# Antibody Fv variants against a DjlA domain protein

The target is the co-chaperone DjlA N-terminal domain-containing protein from Simiduia.

Target sequence: MIVDLLKQLFDTPAIEAKPCHQLAAIALLVEVGMADGHLDEAETASLCRAIERTFGLSPAETKAMIERARQAQSDAVSHFEFTRVINAEFEPEQKFELVLAMWQLAYADGNLDRYEEHTIRKLAELMYLPHSEFIRAKVLARE

Starting antibody Fv, numbered sequentially along each chain: VH: QVQLVQSGAEVKKPGASVKVSCKAFGYSFIYYQIHWVRQAPGQGLEWVGWINPKFGKTNYAQKFQGRVTMTRDTSISTAYMELSRLRSDDTAVYYCARERGATFALNIWGQGTMVTVSS VL: DIQMTQSPSSVSASVGDRVTIACRASESISSKLNWYQQRPGKAPQLLIYAASNLQSGVPSRFSGSGSGTDFTLTINSLQPEDFATYYCQQLFDYPGTFGGGTKLEIK

Backbone model:
């Protein structure tokens, strides 16, 4: 189901060679940004900038990808489906970059919630990111 | 530990170009945008633009469009700003600054590079 | 472009005083307002990000508040090192714009 949806969303070149793994990665970033299932204006702005920076997308492309990621989340049974795509498609450096973006997003408004830290740790573990890399990403994002 | 170090002061004549460098230390250069901000003597701060070091994408204030070029060399963790067709009102201290993740804040600043344009 | 109007342009105050500086955006910038301190001859330094969050190493006598279009920086119990110029800045939308600055001088 989720793999089929991701393939369907990437059938057209309108996203300019954006593989379905970018959509899975963005869905995980949305999970981190939505502590209670809701994105306020400030959190949405931070999320957009993190995606633009990490994936090199324009503002218009970013908004489209967030909407598609939200749709994929509503169809997913669990975030394990997204981490399966990441494990299949991402190199170790790309996994580090994604976790760095998660930390950058979590620190964006200065309110690092214990729930956000737990969520990032859980996702990093599911992606098999070494603990040293998880900590390195956290340190870099705080600077 | 984390710092940005800029090239030294420049004196230029009107019509010339200047290229200011900004070398990053103590962090992963490609993961943070570099902004350029200038300050004319006795004046406030003025945003010039930014570069995304990973992709090389840039965004310039309209005022500088066509005269500014921002580049980088990721192998030496260095960003550059080149300003062409200099005028006397381009005399300013030029700062590079790093954006703090997704906060939109400039949390690390270079020491500044004085560019003086005089006939 | 989003214009940032900063007031007052200068303030004379004594050590120990409380000072409030205002910054107004021409349109909503949510909470994406930053405050910088610039001492004479030095680069700016970040004080506050996202309207109210203290940058690491900034003394707790500094605080920020506001959202939307109206923001304030408050300095409680001024110290000698606080006499500087203060700038607000939005980076919610491009071009990133700064306020005109507020010079805080010793009385």
């Amino acid at each position: 189901m989720i793999v089929d949806l991701l393939k369907q969303l990437f059938d057209t070149p309108a996203i300019e060679a954006k593989p379905c793994h970018q959509l899975a990665a963005i869905a995980l970033l949305v999970e981190v940004g939505m502590a209670d299932g809701h994105l306020d204006e400030a959190e949405t702005a931070s999320l957009c900038r993190a995606i633009e920076r990490t994936f090199g997308l324009s503002p218009a492309e970013t908004k489209a990808m967030i909407e598609r990621a939200r749709q994929a989340q509503s169809d997913a049974v669990s975030h394990f489906e997204f981490t399966r795509v990441i494990n299949a498609e991402f190199e170790p450096e790309q996994k580090f970059e994604l976790v760095l973006a998660m930390w950058q997003l979590a620190y964006a408004d200065g309110n690092l919630d214990r729930y956000e830290e737990h969520t990032i740790r859980k996702l990093a573990e599911l992606m098999y990111l070494p603990h040293s890399e998880f900590i390195r990403a956290k340190v870099l994002a705080r600077e | 530990q984390v710092q940005l170090v800029q090239s030294g002061a420049e004196v230029k004549k009107p019509g010339a170009s200047v290229k200011v460098s900004c070398k990053a230390f103590g962090y992963s250069f490609i993961y943070y945008q570099i902004h350029w901000v200038r300050q004319a003597p006795g004046q406030g701060l003025e945003w010039v633009g930014w570069i995304n070091p990973k992709f090389g994408k840039t965004n310039y204030a309209q005022k500088f469009q066509g005269r500014v070029t921002m580049t980088r060399d990721t192998s030496i963790s260095t960003a550059y700003m080149e300003l062409s067709r200099l005028r006397s009102d381009d005399t300013a201290v030029y700062y590079c600054a790093r954006e703090r993740g997704a906060t939109f804040a400039l949390n690390i600043w270079g020491q500044g590079t004085m560019v003086t344009v005089s006939s | 472009d989003i214009q940032m109007t900063q007031s007052p342009s200068s303030v004379s105050a004594s050590v120990g005083d409380r000072v409030t500086i205002a910054c107004r955006a021409s349109e909503s910038i949510s909470s994406k307002l930053n405050w910088y301190q610039q001492r004479p001859g030095k680069a700016p330094q970040l004080l506050i990000y996202a309207a109210s969050n203290l940058q690491s190493g900034v003394p707790s006598r500094f605080s920020g508040s506001g959202s939307g279009t109206d923001f304030t920086l408050t300095i409680n119990s001024l110290q000698p090192e606080d006499f500087a110029t203060y700038y607000c800045q939005q980076l919610f939308d491009y071009p990133g714009t700064f306020g005109g600055g507020t010079k805080l001088e010793i009385k």

All structures and binding effects here are computed, and would need experiments to confirm them.

1. Does mutating VH Tyr32 to His, where the CDR-H1 tyrosine hydrogen-bonds to the backbone of target Leu140, leave binding intact? Yes, and predicted binding improves greatly. The histidine rests against target Glu143, while VH Gly101 gains backbone hydrogen bonds to target Gln104 and Glu143. The smaller ring may let CDR-H3 settle closer. This design becomes the parent sequence.

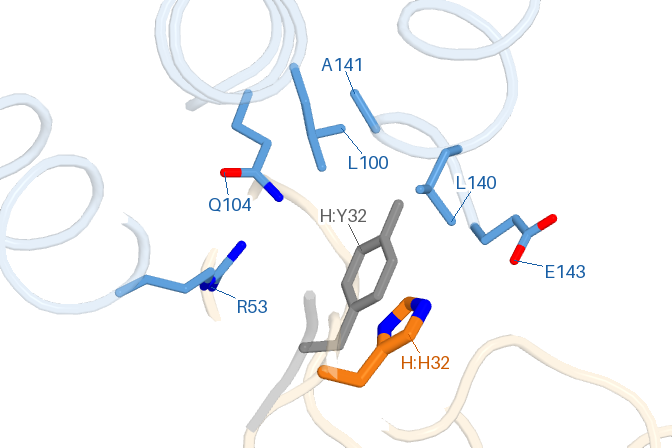
VH Tyr32 to His, with the old side chain gray, the new one orange, and target residues including Gln104, Leu140 and Glu143 blue. Dashes in these pictures mark polar contacts in a single prediction; a bond that most other predictions lack is treated as absent in the text.

2. Does VH Arg100 to Tyr, replacing a CDR-H3 residue hydrogen-bonded to the backbone of target Arg142, impair binding? Yes, modelled binding is impaired. Tyrosine lies against Arg142 without that bond, and VH Gly101 loses its bonds to target Gln104 and Glu143. The ring probably displaces the loop.

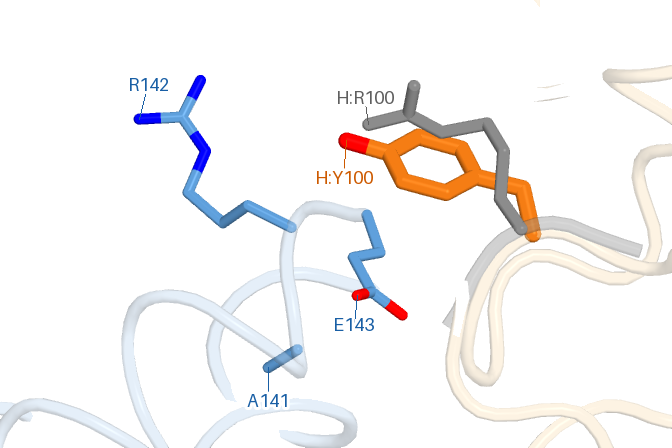
VH Arg100 to Tyr, beside target Ala141, Arg142 and Glu143.

3. Should VH Gly101 to Ile be avoided, given that this CDR-H3 backbone bonds to target Arg53, Gln104 and Glu143? No, it boosts predicted binding. Isoleucine keeps the last two bonds and nestles among target Arg53, Leu100, Gln104, Leu140 and Ala141, apparently filling a largely nonpolar pocket. The mutation joins VH His32 in the parent sequence.

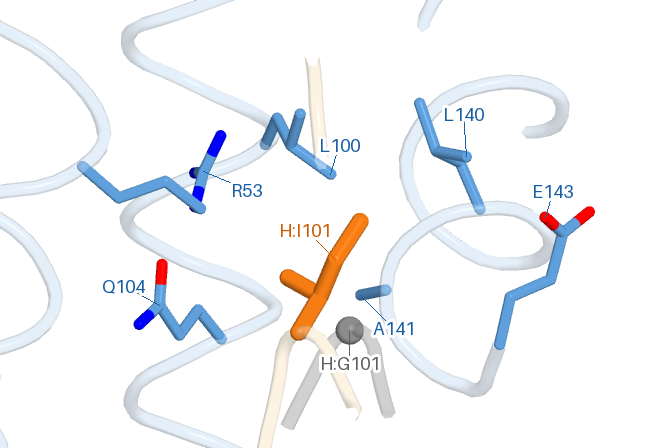
VH Gly101 to Ile, among target Arg53, Leu100, Gln104 and Leu140.

4. Is the VH Lys54 to Gly variant, which removes a CDR-H2 salt bridge to target Glu97, predicted to bind more strongly? No, it appears to bind far more weakly. Its placement is too uncertain to describe new contacts, though losing the charge pair and loosening the loop are plausible causes.

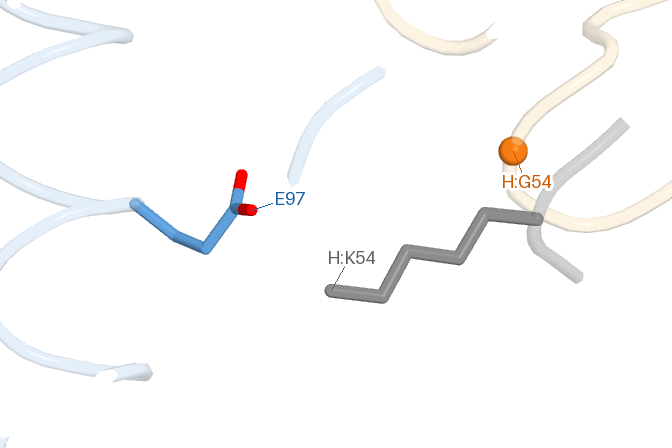
VH Lys54 to Gly, with target Glu97.

5. Does VH Arg100 to Glu, where arginine bonds to the backbone of target Arg142 and touches Glu143, give the target a stronger partner than the parent sequence? No, a weaker one is predicted. Glutamate forms a salt bridge with Arg142, but VH Ile101 loses its backbone bond to target Glu143. The new charge pair may not repay a poorer loop fit.

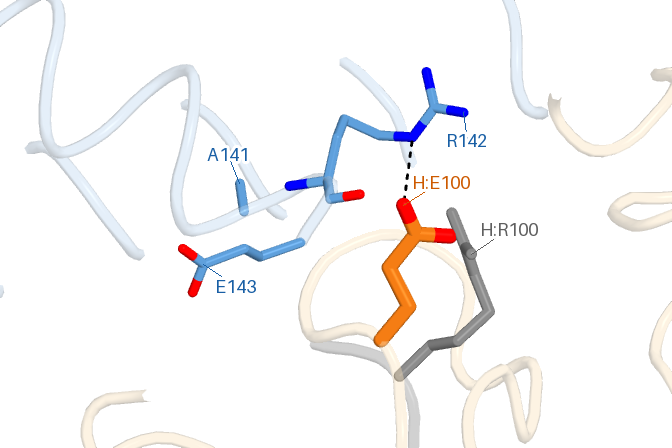
VH Arg100 to Glu, beside target Ala141, Arg142 and Glu143.

6. Does VH Asn107 to Glu, at a CDR-H3 position that only grazes target Glu143, leave binding intact? No, it severely impairs computed binding. The contact stays marginal, while VH Tyr31 loses touch with target Phe96 and VH Ala102 loses its backbone bond to target Ala141. Repulsion from the acidic Glu143 could be responsible.

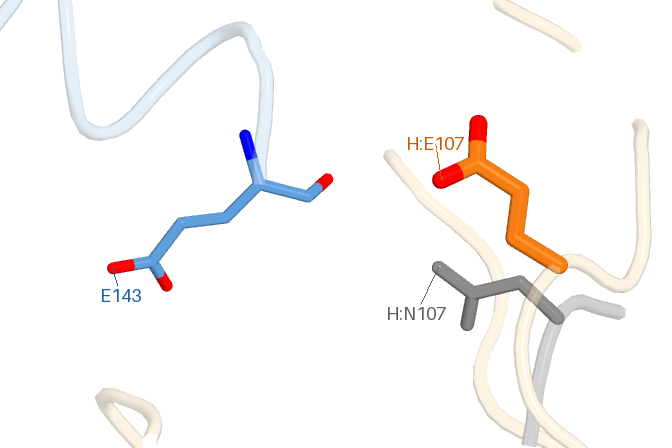
VH Asn107 to Glu, with target Glu143.

7. Does VL Asp93 to Glu, lengthening a CDR-L3 side chain that just brushes target Arg49, impair binding? Yes, predicted binding falls sharply. Glutamate finds no lasting contact, and VH Asn52 and Ile101 lose hydrogen bonds to target Glu52 and Gln104, respectively. The local contacts do not explain so large an effect.

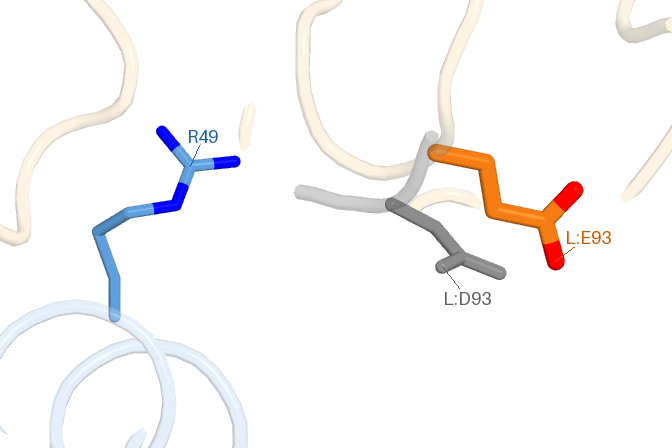
VL Asp93 to Glu, with target Arg49.

8. Should VL Leu91 to Ser be avoided, where the CDR-L3 backbone hydrogen-bonds to target Arg49? Yes, binding is expected to drop. That bond disappears, as does the contact between VH Phe104 and target Ala45. Leucine's bulk may brace the neighbouring loops in a way serine cannot.

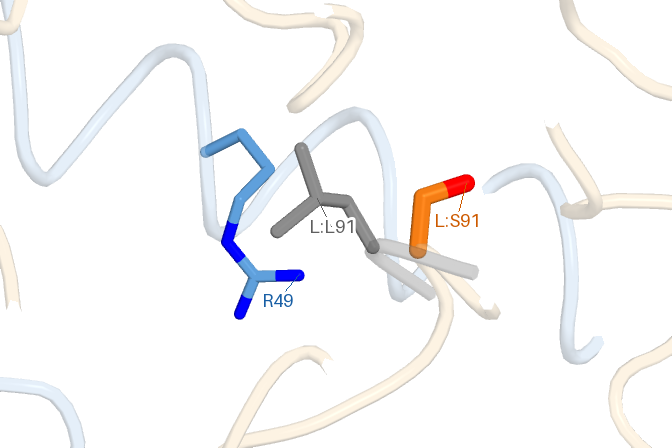
VL Leu91 to Ser, with target Arg49.

9. Is VL Leu91 to Tyr, at that same backbone contact with target Arg49, predicted to strengthen binding? No, this design appears to bind more weakly than the parent sequence. The bond survives, but VH Phe104 parts from target Ala45 and Ser46. With both smaller and larger replacements disfavored, leucine seems to be the size that supports this phenylalanine.

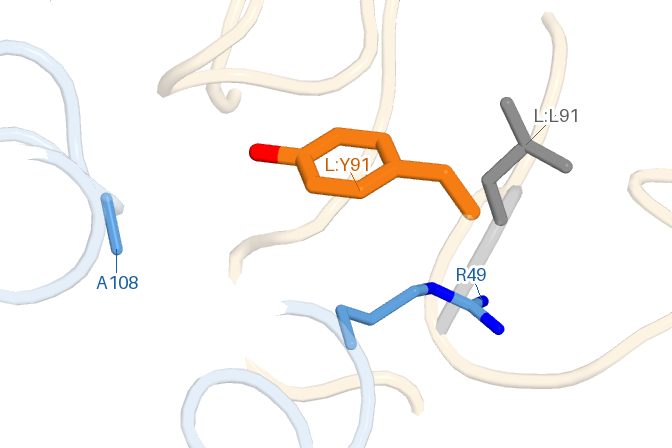
VL Leu91 to Tyr, with target Arg49 and Ala108.

10. Does VL Ser30 to Pro, where the CDR-L1 serine scarcely reaches target Ala42, give the target a stronger partner? No, a much weaker one is computed. Proline contacts target Glu41 and Ala42, but distant interactions rearrange, and VH Asn52 and Arg100 each lose a bond to the target backbone. Its rigid ring may reshape the loop and shift the Fv.

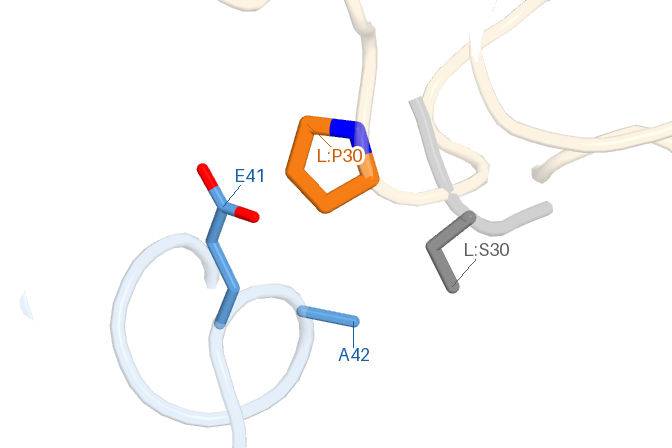
VL Ser30 to Pro, beside target Glu41 and Ala42.

11. Does VL Ser30 to Thr, at the same faint contact with target Ala42, leave binding intact? Yes, predicted binding is essentially untouched. Threonine meets target Glu41 and Ala42, while VL Lys32 loses its bond to target Ala108. Proline reaches the same residues, so its penalty more likely comes from backbone constraint. The parent sequence keeps serine.

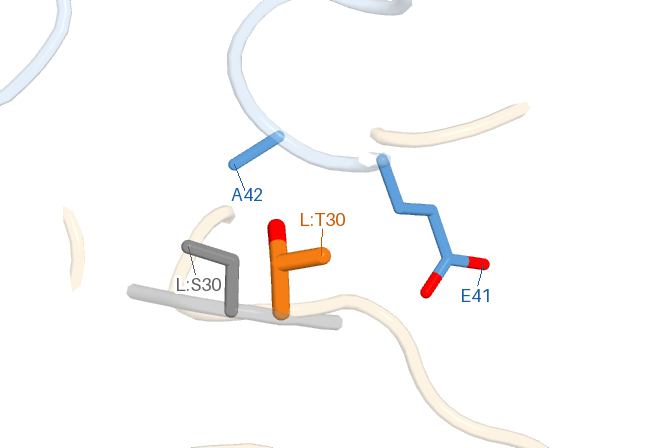
VL Ser30 to Thr, beside target Glu41 and Ala42.

12. Does VH Tyr27 to Gln, removing a CDR-H1 ring that only skims target Glu143, impair binding? Yes, modelled binding is impaired. Glutamine makes no stable target contact, and VH His32 and Arg100 no longer rest on Glu143, although other contacts appear. The tyrosine may help organize its neighbours.

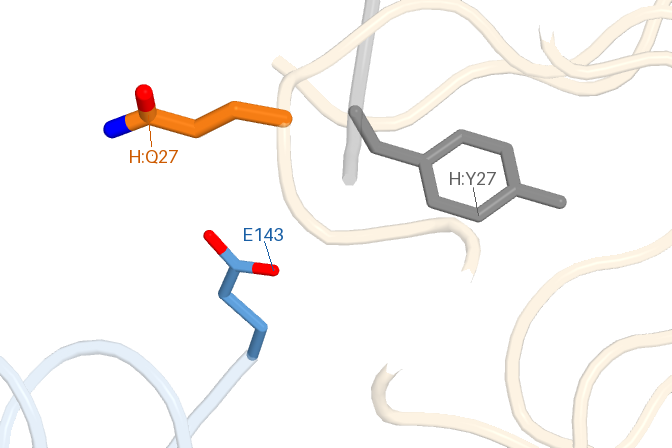
VH Tyr27 to Gln, with target Glu143.

13. Should VH Arg100 to Gly be avoided, given arginine's contacts with target Arg142 and Glu143? Not necessarily; it is predicted to be neutral. Glycine hardly contacts the target and some bonds elsewhere lapse, but VH His32 gains one to Glu143. Unlike tyrosine and glutamate, glycine preserves the backbone bond between VH residue 101 and target Glu143, suggesting that loop fit matters more than the arginine itself. The parent sequence is unchanged.

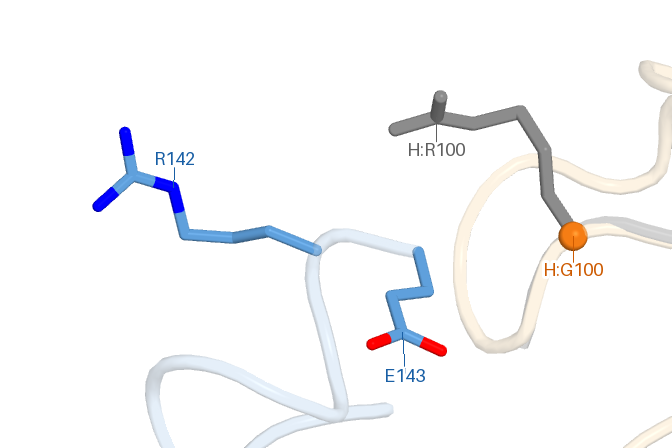
VH Arg100 to Gly, beside target Arg142 and Glu143.

14. Is VH Ile101 to Leu, in the pocket formed by target Arg53, Leu100, Gln104, Leu140 and Ala141, predicted to strengthen binding? No, it appears to weaken it. Leucine makes the same contacts, but VH Asn52 loses its bonds to target Glu52 and Arg53, and VH Ala102 its bond to target Ala141. Isoleucine's branching near the backbone may seat the loops better.

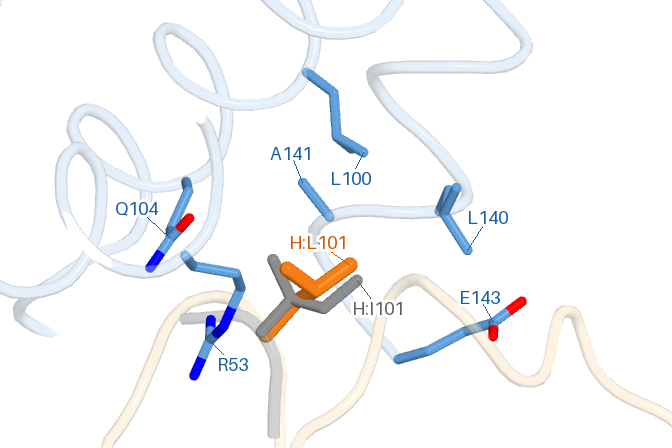
VH Ile101 to Leu, among target Arg53, Leu100, Gln104 and Leu140.

Design 3 ranks highest overall. It carries VH Tyr32 to His and VH Gly101 to Ile, and is predicted to bind far better than the start, with a confidently modelled interface.

Final sequence: VH: QVQLVQSGAEVKKPGASVKVSCKAFGYSFIYHQIHWVRQAPGQGLEWVGWINPKFGKTNYAQKFQGRVTMTRDTSISTAYMELSRLRSDDTAVYYCARERIATFALNIWGQGTMVTVSS VL: DIQMTQSPSSVSASVGDRVTIACRASESISSKLNWYQQRPGKAPQLLIYAASNLQSGVPSRFSGSGSGTDFTLTINSLQPEDFATYYCQQLFDYPGTFGGGTKLEIK

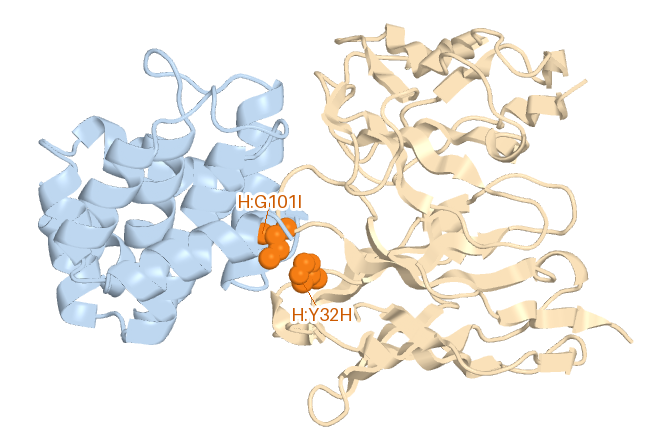
The final complex, with the target pale blue, the binder pale orange, and VH His32 and Ile101 as orange spheres.

What does this target want from a binder? The predictions favor isoleucine at VH 101, in the pocket by target Leu100 and Leu140, and histidine over tyrosine at VH 32, with the CDR-H3 backbone bonded to target Gln104, Ala141 and Glu143. They also favor a positive VH Lys54 opposite target Glu97. Further contacts, not varied here, come from the aromatic VH Tyr31, Phe55 and Phe104 and VL Phe92 and Tyr94, and from a salt bridge between VH Glu99 and target Arg49.

Around these contacts, the predictions favor keeping VH Tyr27, VL Leu91 and VL Asp93, and tolerate glycine at VH 100 or threonine at VL 30. They disfavor tyrosine or glutamate at VH 100, glutamate at VH 107 and proline at VL 30, even where the replacement adds a contact of its own.